Nanobody variants against a MarR family regulator

Target, a DNA-binding MarR family transcriptional regulator from Eubacteriales: MAKREKLIEFDTLLQELFKSNNCQLKELLHDLVTPTQFFLLKLIATKESCKAADIAHILDISPSAATTILDRLCKNGWVERDRSDKDRRIVWLKVTESGKTLLSDIEAKRFKLLVSQFDNITAEEIERTCEVFKKILKRR

Starting nanobody, numbered sequentially along the chain: QVQLQESGGGLVQPGGSLRLSCAASGSSLRIYAMGWYRQPPGKQREWVATIFLYGAAVYADSVKGRFAISRDNAKNTVYLQMNDLKPEDTAVYYCNALVGIDTSWGQGTQVTVSS

Backbone model:
């Protein structure tokens, strides 16, 4: 089978998988948090040090849009801002205890959904798929 | 480069218990997901349990209710408490950690359940 024809099929399937995953995530979240809020919360959680100024660059959005998303996360009590005593231009971001609880609950529910979606797929097939995705992502 | 070191394997009788440990070192990022996999004799490696940064844990059906995964973020260590062990739990147990898009694996520790 020709590689080029398979790339068209691959691209189509990838787009459908993103659409399906997004729909399922929205249903799981019951409007508690948007997908963008979840992504940003997870990003802040995994960085040892995360500055408010970095968010616009990481998300590839305007500084004002980044401030709006951060304000929402802070208002909901999931993230707190901490201005640096050493350099007052720096505002550090930390996930609150409430934010940690939210992340923990969402991760458990999301993983159960993934297990259900892949019930008829072998561990070997999943591993091979991950290897291909890593090749694609590392070339960038 | 994340390095993983498992310990705690051994020989145990059916119905017994064992606690595995896996210490991680060398990461500049918080390790978002850590987990355990096992490879029974002559079979493919299979997933056992995963724990996320803030304590959410998920399990394979075959071990649910018998195994408990936990982590100590200060020590970058994940644990697997294995209770009510059965002969089919005999395997080499591997720890893994997901850092960014890369997965690191330990060397494995043998668990043998035999009468």
């Amino acid at each position: 089978m020709a590689k080029r024809e398979k790339l068209i099929e691959f691209d189509t399937l990838l787009q459908e998988l993103f659409k399906s995953n997004n729909c399922q995530l929205k249903e799981l979240l019951h409007d508690l948090v948007t997908p963008t809020q979840f992504f940003l919360l997870k990003l802040i959680a995994t960085k040892e040090s995360c500055k408010a100024a970095d968010i616009a660059h990481i998300l590839d959005i305007s500084p004002s849009a980044a401030t709006t998303i951060l304000d929402r996360l802070c208002k909901n009590g999931w993230v707190e801002r901490d201005r640096s005593d050493k350099d007052r231009r720096i505002v550090w971001l930390k996930v609150t205890e409430s934010g940690k609880t939210l992340l923990s609950d969402i991760e458990a529910k999301r993983f159960k959904l993934l297990v259900s979606q892949f019930d008829n797929i072998t561990a070997e097939e999943i591993e091979r798929t991950c290897e291909v995705f890593k090749k694609i992502l590392k070339r960038r | 480069q994340v390095q993983l070191q498992e310990s705690g394997g051994g020989l145990v009788q059916p119905g017994g218990s064992l606690r595995l440990s896996c210490a991680a070192s060398g990461s500049s990022l918080r390790i978002y997901a850590m987990g355990w996999y096992r490879q029974p004799p002559g079979k493919q490696r299979e997933w056992v349990a995963t724990i996320f940064l803030y304590g959410a844990a998920v399990y394979a059906d075959s071990v649910k209710g018998r195994f408990a995964i936990s982590r100590d973020n200060a020590k970058n260590t994940v644990y697997l408490q294995m209770n009510d062990l059965k002969p089919e739990d005999t395997a080499v147990y591997y720890c893994n950690a997901l850092v960014g898009i890369d997965t690191s694996w330990g060397q494995g520790t043998q668990v043998t359940v035999s009468s």

All structures and binding outcomes here were estimated by computation, and none was measured.

1. The first variant combined Y32->E in CDR1 with A56->L in CDR2. Binder Y32 had rested against target K42, T46 and E107 and hydrogen-bonded to E107, while A56 had touched target S104 and made a backbone hydrogen bond to it. The predicted effect was negative, and the starting design remained the current lead. No reliable pose emerged. A glutamate beside target E107 may have been repelled, or leucine may have crowded target S104, but the two mutations were not separated.

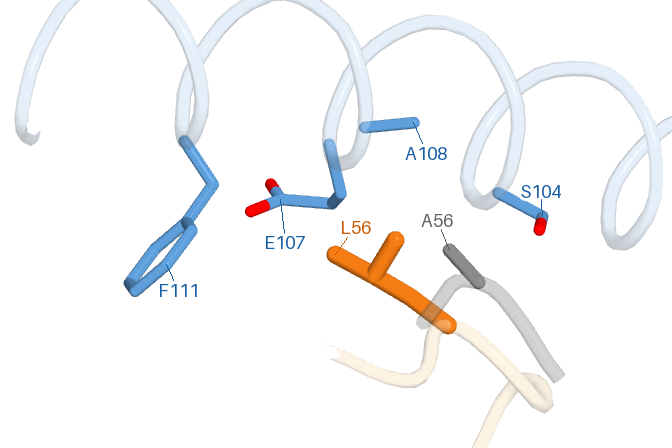
Binder A56->L near target S104, E107, A108 and F111, with the old side chain in gray, the new one in orange and target residues in blue. In every panel, a dashed line is a polar contact in that particular model; the text goes by what most predictions agree on, which may be fewer bonds.

2. Y32->F, F52->S, I101->V and D102->N were made together. Binder Y32 and F52 had both contacted target E107. In CDR3, I101 had touched target L137 and K138, and D102 had formed a salt bridge with that lysine. Predicted binding was far weaker, and the variant was dropped. The complex could not be modelled with confidence. Losing a hydroxyl, an aromatic ring and a negative charge at once probably undermined several parts of the interface.

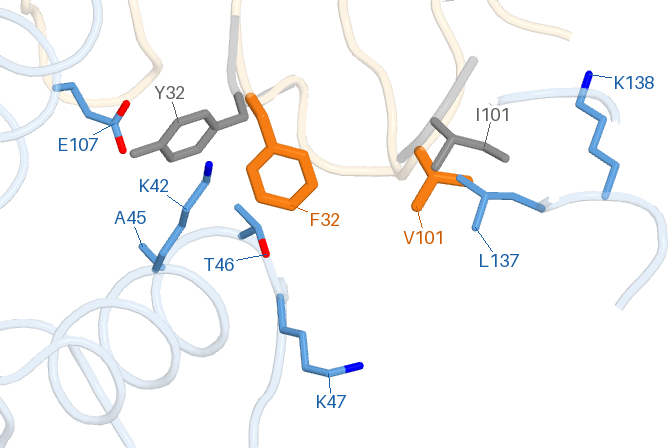
Binder I101->V and Y32->F, laid onto the earlier design's pose, with target K42, A45, T46, K47, E107, L137 and K138.

3. Y54->W enlarged a CDR2 residue that had sat against target A45, K100 and L103. The mutation was predicted to be damaging and was not kept. Its placement was too uncertain to show new contacts. Since tryptophan is also aromatic, a ring alone seemed insufficient, and the size or shape of tyrosine may have mattered.

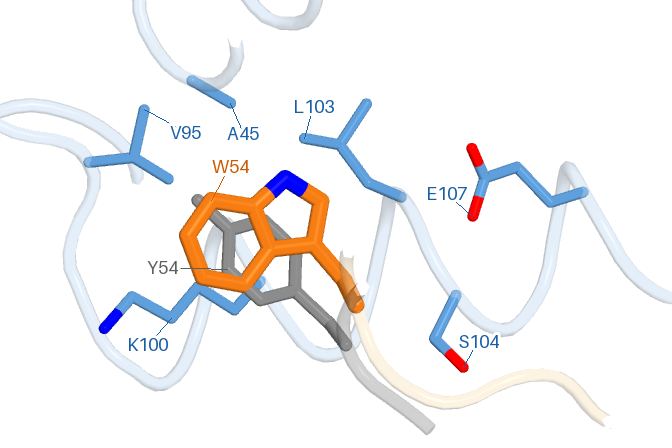
Binder Y54->W with target A45, V95, K100, L103, S104 and E107.

4. This variant carried Y32->W, Y54->L, V58->Y and D102->Q. The binder's tyrosines had each bridged the target helices bearing A45 and L103, V58 had touched target F111, and D102 had paired with target K138. A large predicted loss left the current lead unchanged. There was no dependable pose to inspect. Removing the ring at binder position 54 was one plausible cause, although any of the mutations could have contributed.

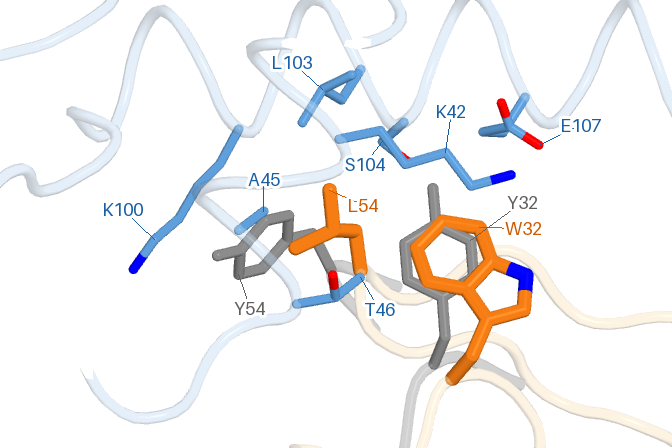
Binder Y54->L and Y32->W with target K42, A45, T46, K100, L103, S104 and E107.

5. Next came Y32->L, F52->W, L53->I and I101->V. Binder Y32 and F52 had shared target E107, L53 had touched target A45, and I101 had lain against target L137 and K138. The set was predicted to be tolerated, with no clear gain, and was not carried forward. In a shifted pose, binder L32 made no consistent contact, W52 stayed on target E107, I53 met target T46, and V101 touched target K134, L137 and K138. Binder Y54 left target K100 and L103 for K42 and E107, hydrogen-bonding to the latter, while binder R30 lost its backbone bond to target T46. Y54 appeared to take over part of the role of Y32, which may have offset the losses.

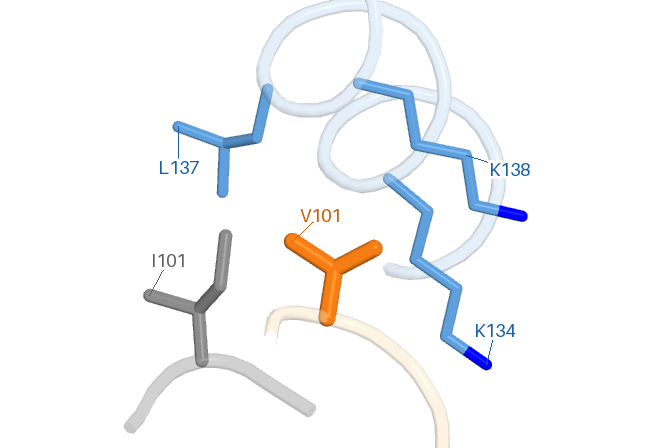
Binder I101->V with target K134, L137 and K138.

6. Y54->Q replaced the ring lying against target A45, K100 and L103 with a flexible amide. It was predicted to diminish binding, so tyrosine stayed. No trustworthy arrangement of the complex was found. Glutamine probably covered the alanine, the leucine and the lysine's hydrocarbon stem less well than a flat ring did.

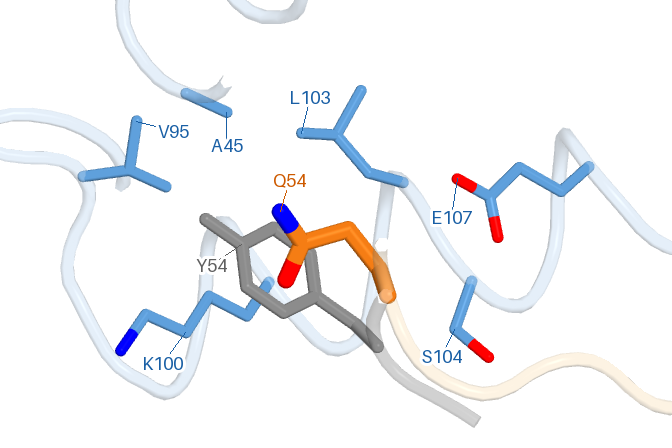
Binder Y54->Q with target A45, V95, K100, L103, S104 and E107.

7. S28->R altered a CDR1 residue that had only grazed target E48. Predicted binding was essentially unchanged, and the current lead was retained. Arginine likewise only brushed E48 and formed no salt bridge. The position was probably too peripheral for the opposite charges to pair.

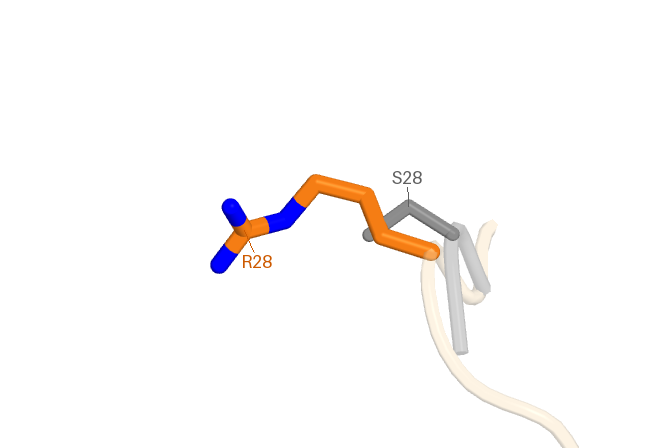
Binder S28->R, with no target residue close enough to be drawn.

8. R30->K exchanged one basic residue for another. Binder R30 had leaned on target T46, shared a backbone-to-backbone hydrogen bond with it, and bonded to the backbone of target A45. The predicted effect was neutral, and the mutation was not adopted. Lysine preserved the interactions with target T46 but lost the bond to A45, suggesting that this bond added little.

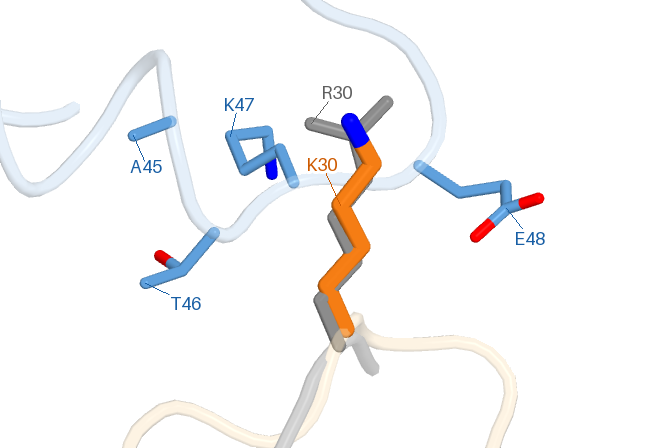
Binder R30->K with target A45, T46, K47 and E48.

9. Y32->L was paired with Y54->R. Binder Y32 had contacted target K42, T46 and E107, and binder Y54 had contacted target A45, K100 and L103. The predicted effect was strongly negative, and the pair was discarded. The binder could not be placed reliably. L32 had been tolerated in variant 5, where Y54 moved toward target E107, so removing both rings may have left nothing to compensate.

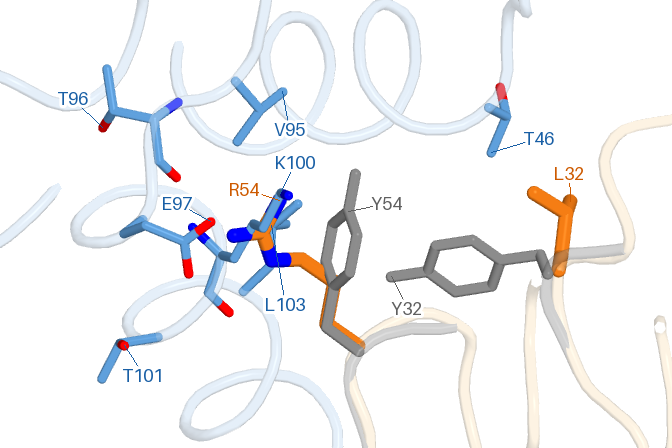
Binder Y54->R and Y32->L, laid onto the earlier design's pose, with target T46, V95, T96, E97, K100, T101 and L103.

10. Y32->W was combined with T50->I. Binder Y32 had spanned target K42, T46 and E107, whereas T50 in CDR2 had made no lasting contact. The pair was predicted to be advantageous and became the current lead. W32 lay against the same target residues and also reached L103, and I50 met target F111. Binder V58 gained contacts with target A108 and K112, while A56 lost its backbone bond to target S104. Broader nonpolar coverage of this helix was the likely reason, though neither mutation could be credited alone. The result also suggested that W32 by itself did not explain the loss in variant 4.

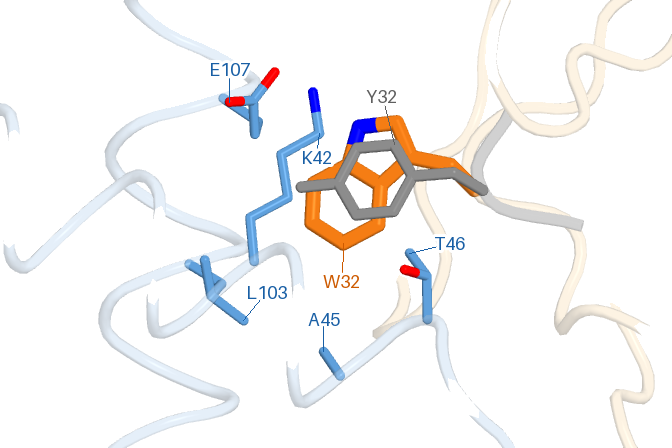
Binder Y32->W with target K42, A45, T46, L103 and E107.

11. I50->P and F52->P were introduced into the current lead. Both binder residues had touched target F111, and F52 had also touched target E107. The variant was predicted to be severely damaging and was set aside. It gave no credible pose. Proline restricts the backbone and lacks an amide hydrogen, so the pair may have distorted CDR2 as well as uncovering target F111.

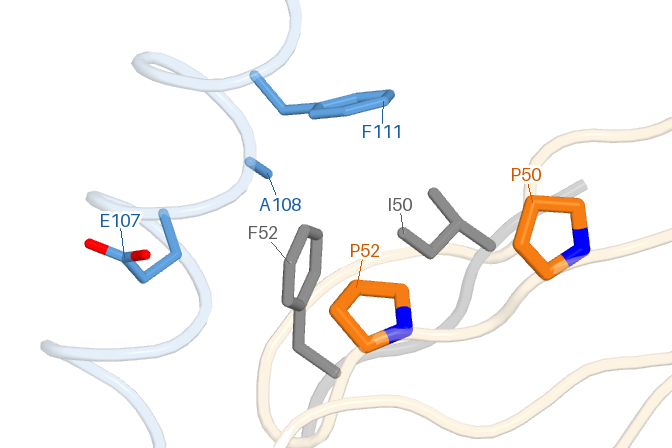
Binder F52->P and I50->P with target E107, A108 and F111.

12. This variant brought together L29->W, L53->K, L98->Q and V99->A. Binder L29 had skimmed target T46 and K47, L53 had rested on target A45, and the CDR3 residues L98 and V99 had lacked stable target contacts. Predicted binding was stronger, and all four mutations joined the current lead. W29 lay against target K47 and E48, and K53 hydrogen-bonded to the backbone of target A45, while Q98 and A99 remained unengaged. Binder A56 recovered its bond to target S104, but R30 lost its bonds and close contact at target A45 and T46. The broad ring on the target loop and the lysine's bond plausibly outweighed that loss, although indirect CDR3 effects were not excluded.

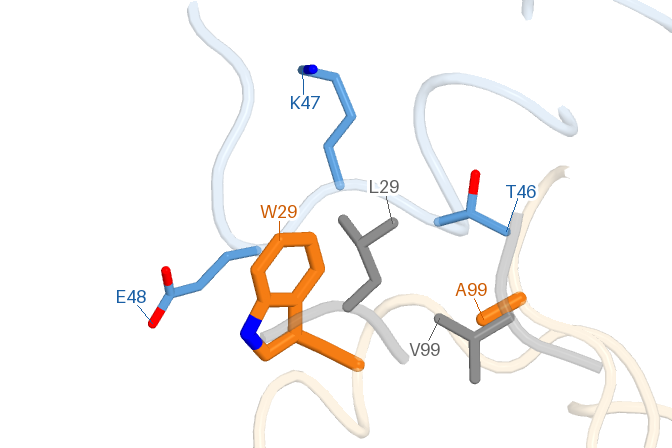
Binder L29->W and V99->A with target T46, K47 and E48.

13. W29->H, R30->I, F52->S and Y54->L were tested together. In CDR1, W29 had covered target K47 and E48, and R30 had scarcely reached target T46. In CDR2, F52 had touched target E107 and F111, and Y54 had touched target A45, K100 and L103. The combination was predicted to diminish binding greatly and was rejected. Its contacts could not be read with confidence. Shrinking or removing three aromatic side chains probably stripped away much of the binding surface.

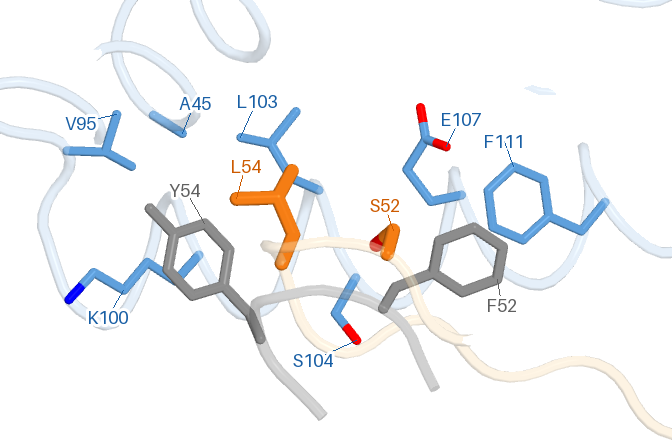
Binder Y54->L and F52->S with target A45, V95, K100, L103, S104, E107 and F111.

14. Y54->E put an acid where tyrosine had met target A45, K100 and L103. The predicted loss was large, and the current lead stood. No well-defined complex resulted. Any attraction to target K100 was presumably outweighed by losing the ring and placing a charge against a largely nonpolar patch.

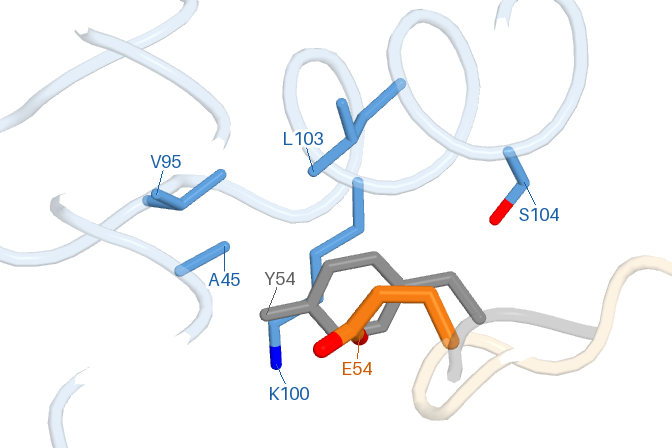
Binder Y54->E with target A45, V95, K100, L103 and S104.

15. V58->D put an acid where valine had met target F111 and K112. The result was a predicted gain, and this variant became the current lead. D58 still touched target F111 but no longer rested against K112, and binder Y54 gained a backbone hydrogen bond to target S104. A small resettling of CDR2 or longer-range attraction to target K112 may have helped. No salt bridge appeared, so the contacts explained the gain only in part.

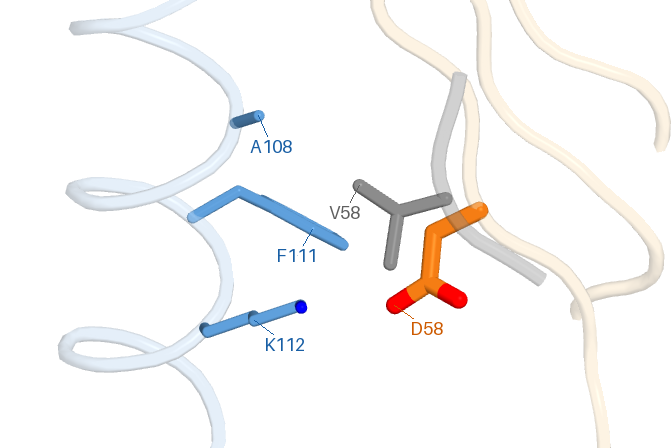
Binder V58->D with target A108, F111 and K112.

The best design overall was variant 15, carrying L29->W, Y32->W, T50->I, L53->K, V58->D, L98->Q and V99->A. Its predicted binding was far stronger than that of the starting nanobody, although its interface was modelled with only moderate confidence.

Final nanobody: QVQLQESGGGLVQPGGSLRLSCAASGSSWRIWAMGWYRQPPGKQREWVAIIFKYGAADYADSVKGRFAISRDNAKNTVYLQMNDLKPEDTAVYYCNAQAGIDTSWGQGTQVTVSS

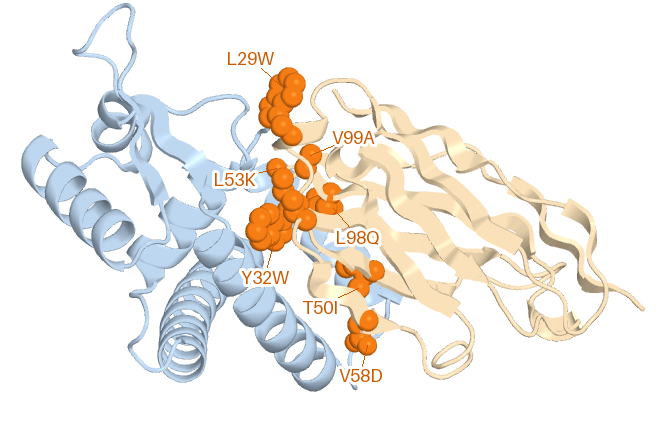
The whole final complex, with the target in pale blue, the binder in pale orange and side chains that differ from the start as orange spheres.

The predictions favored a binder that laid CDR1 and CDR2 aromatics across two helical stretches of the target, K42 to T46 and K100 to F111. Tyrosine was preferred at binder position 54, against target A45, K100 and L103: tryptophan, glutamine and glutamate were each predicted to be damaging alone. Binder W32 bridged the same helices and, in the final model, hydrogen-bonded to target E107. The binder's nonpolar I50, F52 and framework W47 gathered around target F111, with aspartate favored over valine at neighboring position 58. Binder W29 covered the target loop at K47 and E48, K53 donated a hydrogen bond to the backbone of target A45, and the small A56 made a backbone bond to target S104. Of the retained mutations, only V58->D was tested alone.

The predictions argued against replacing binder Y54 and, on evidence from combined mutations only, against glutamate at 32 with leucine at 56, serine at 52, and prolines at 50 and 52. They also gave no general reward for placing a charge near an opposite one, which was neutral at binder position 28, strongly negative at 54 and positive at 58. The favored pattern was aromatic and nonpolar side chains at the center of the interface, with added charges only where they left that center intact.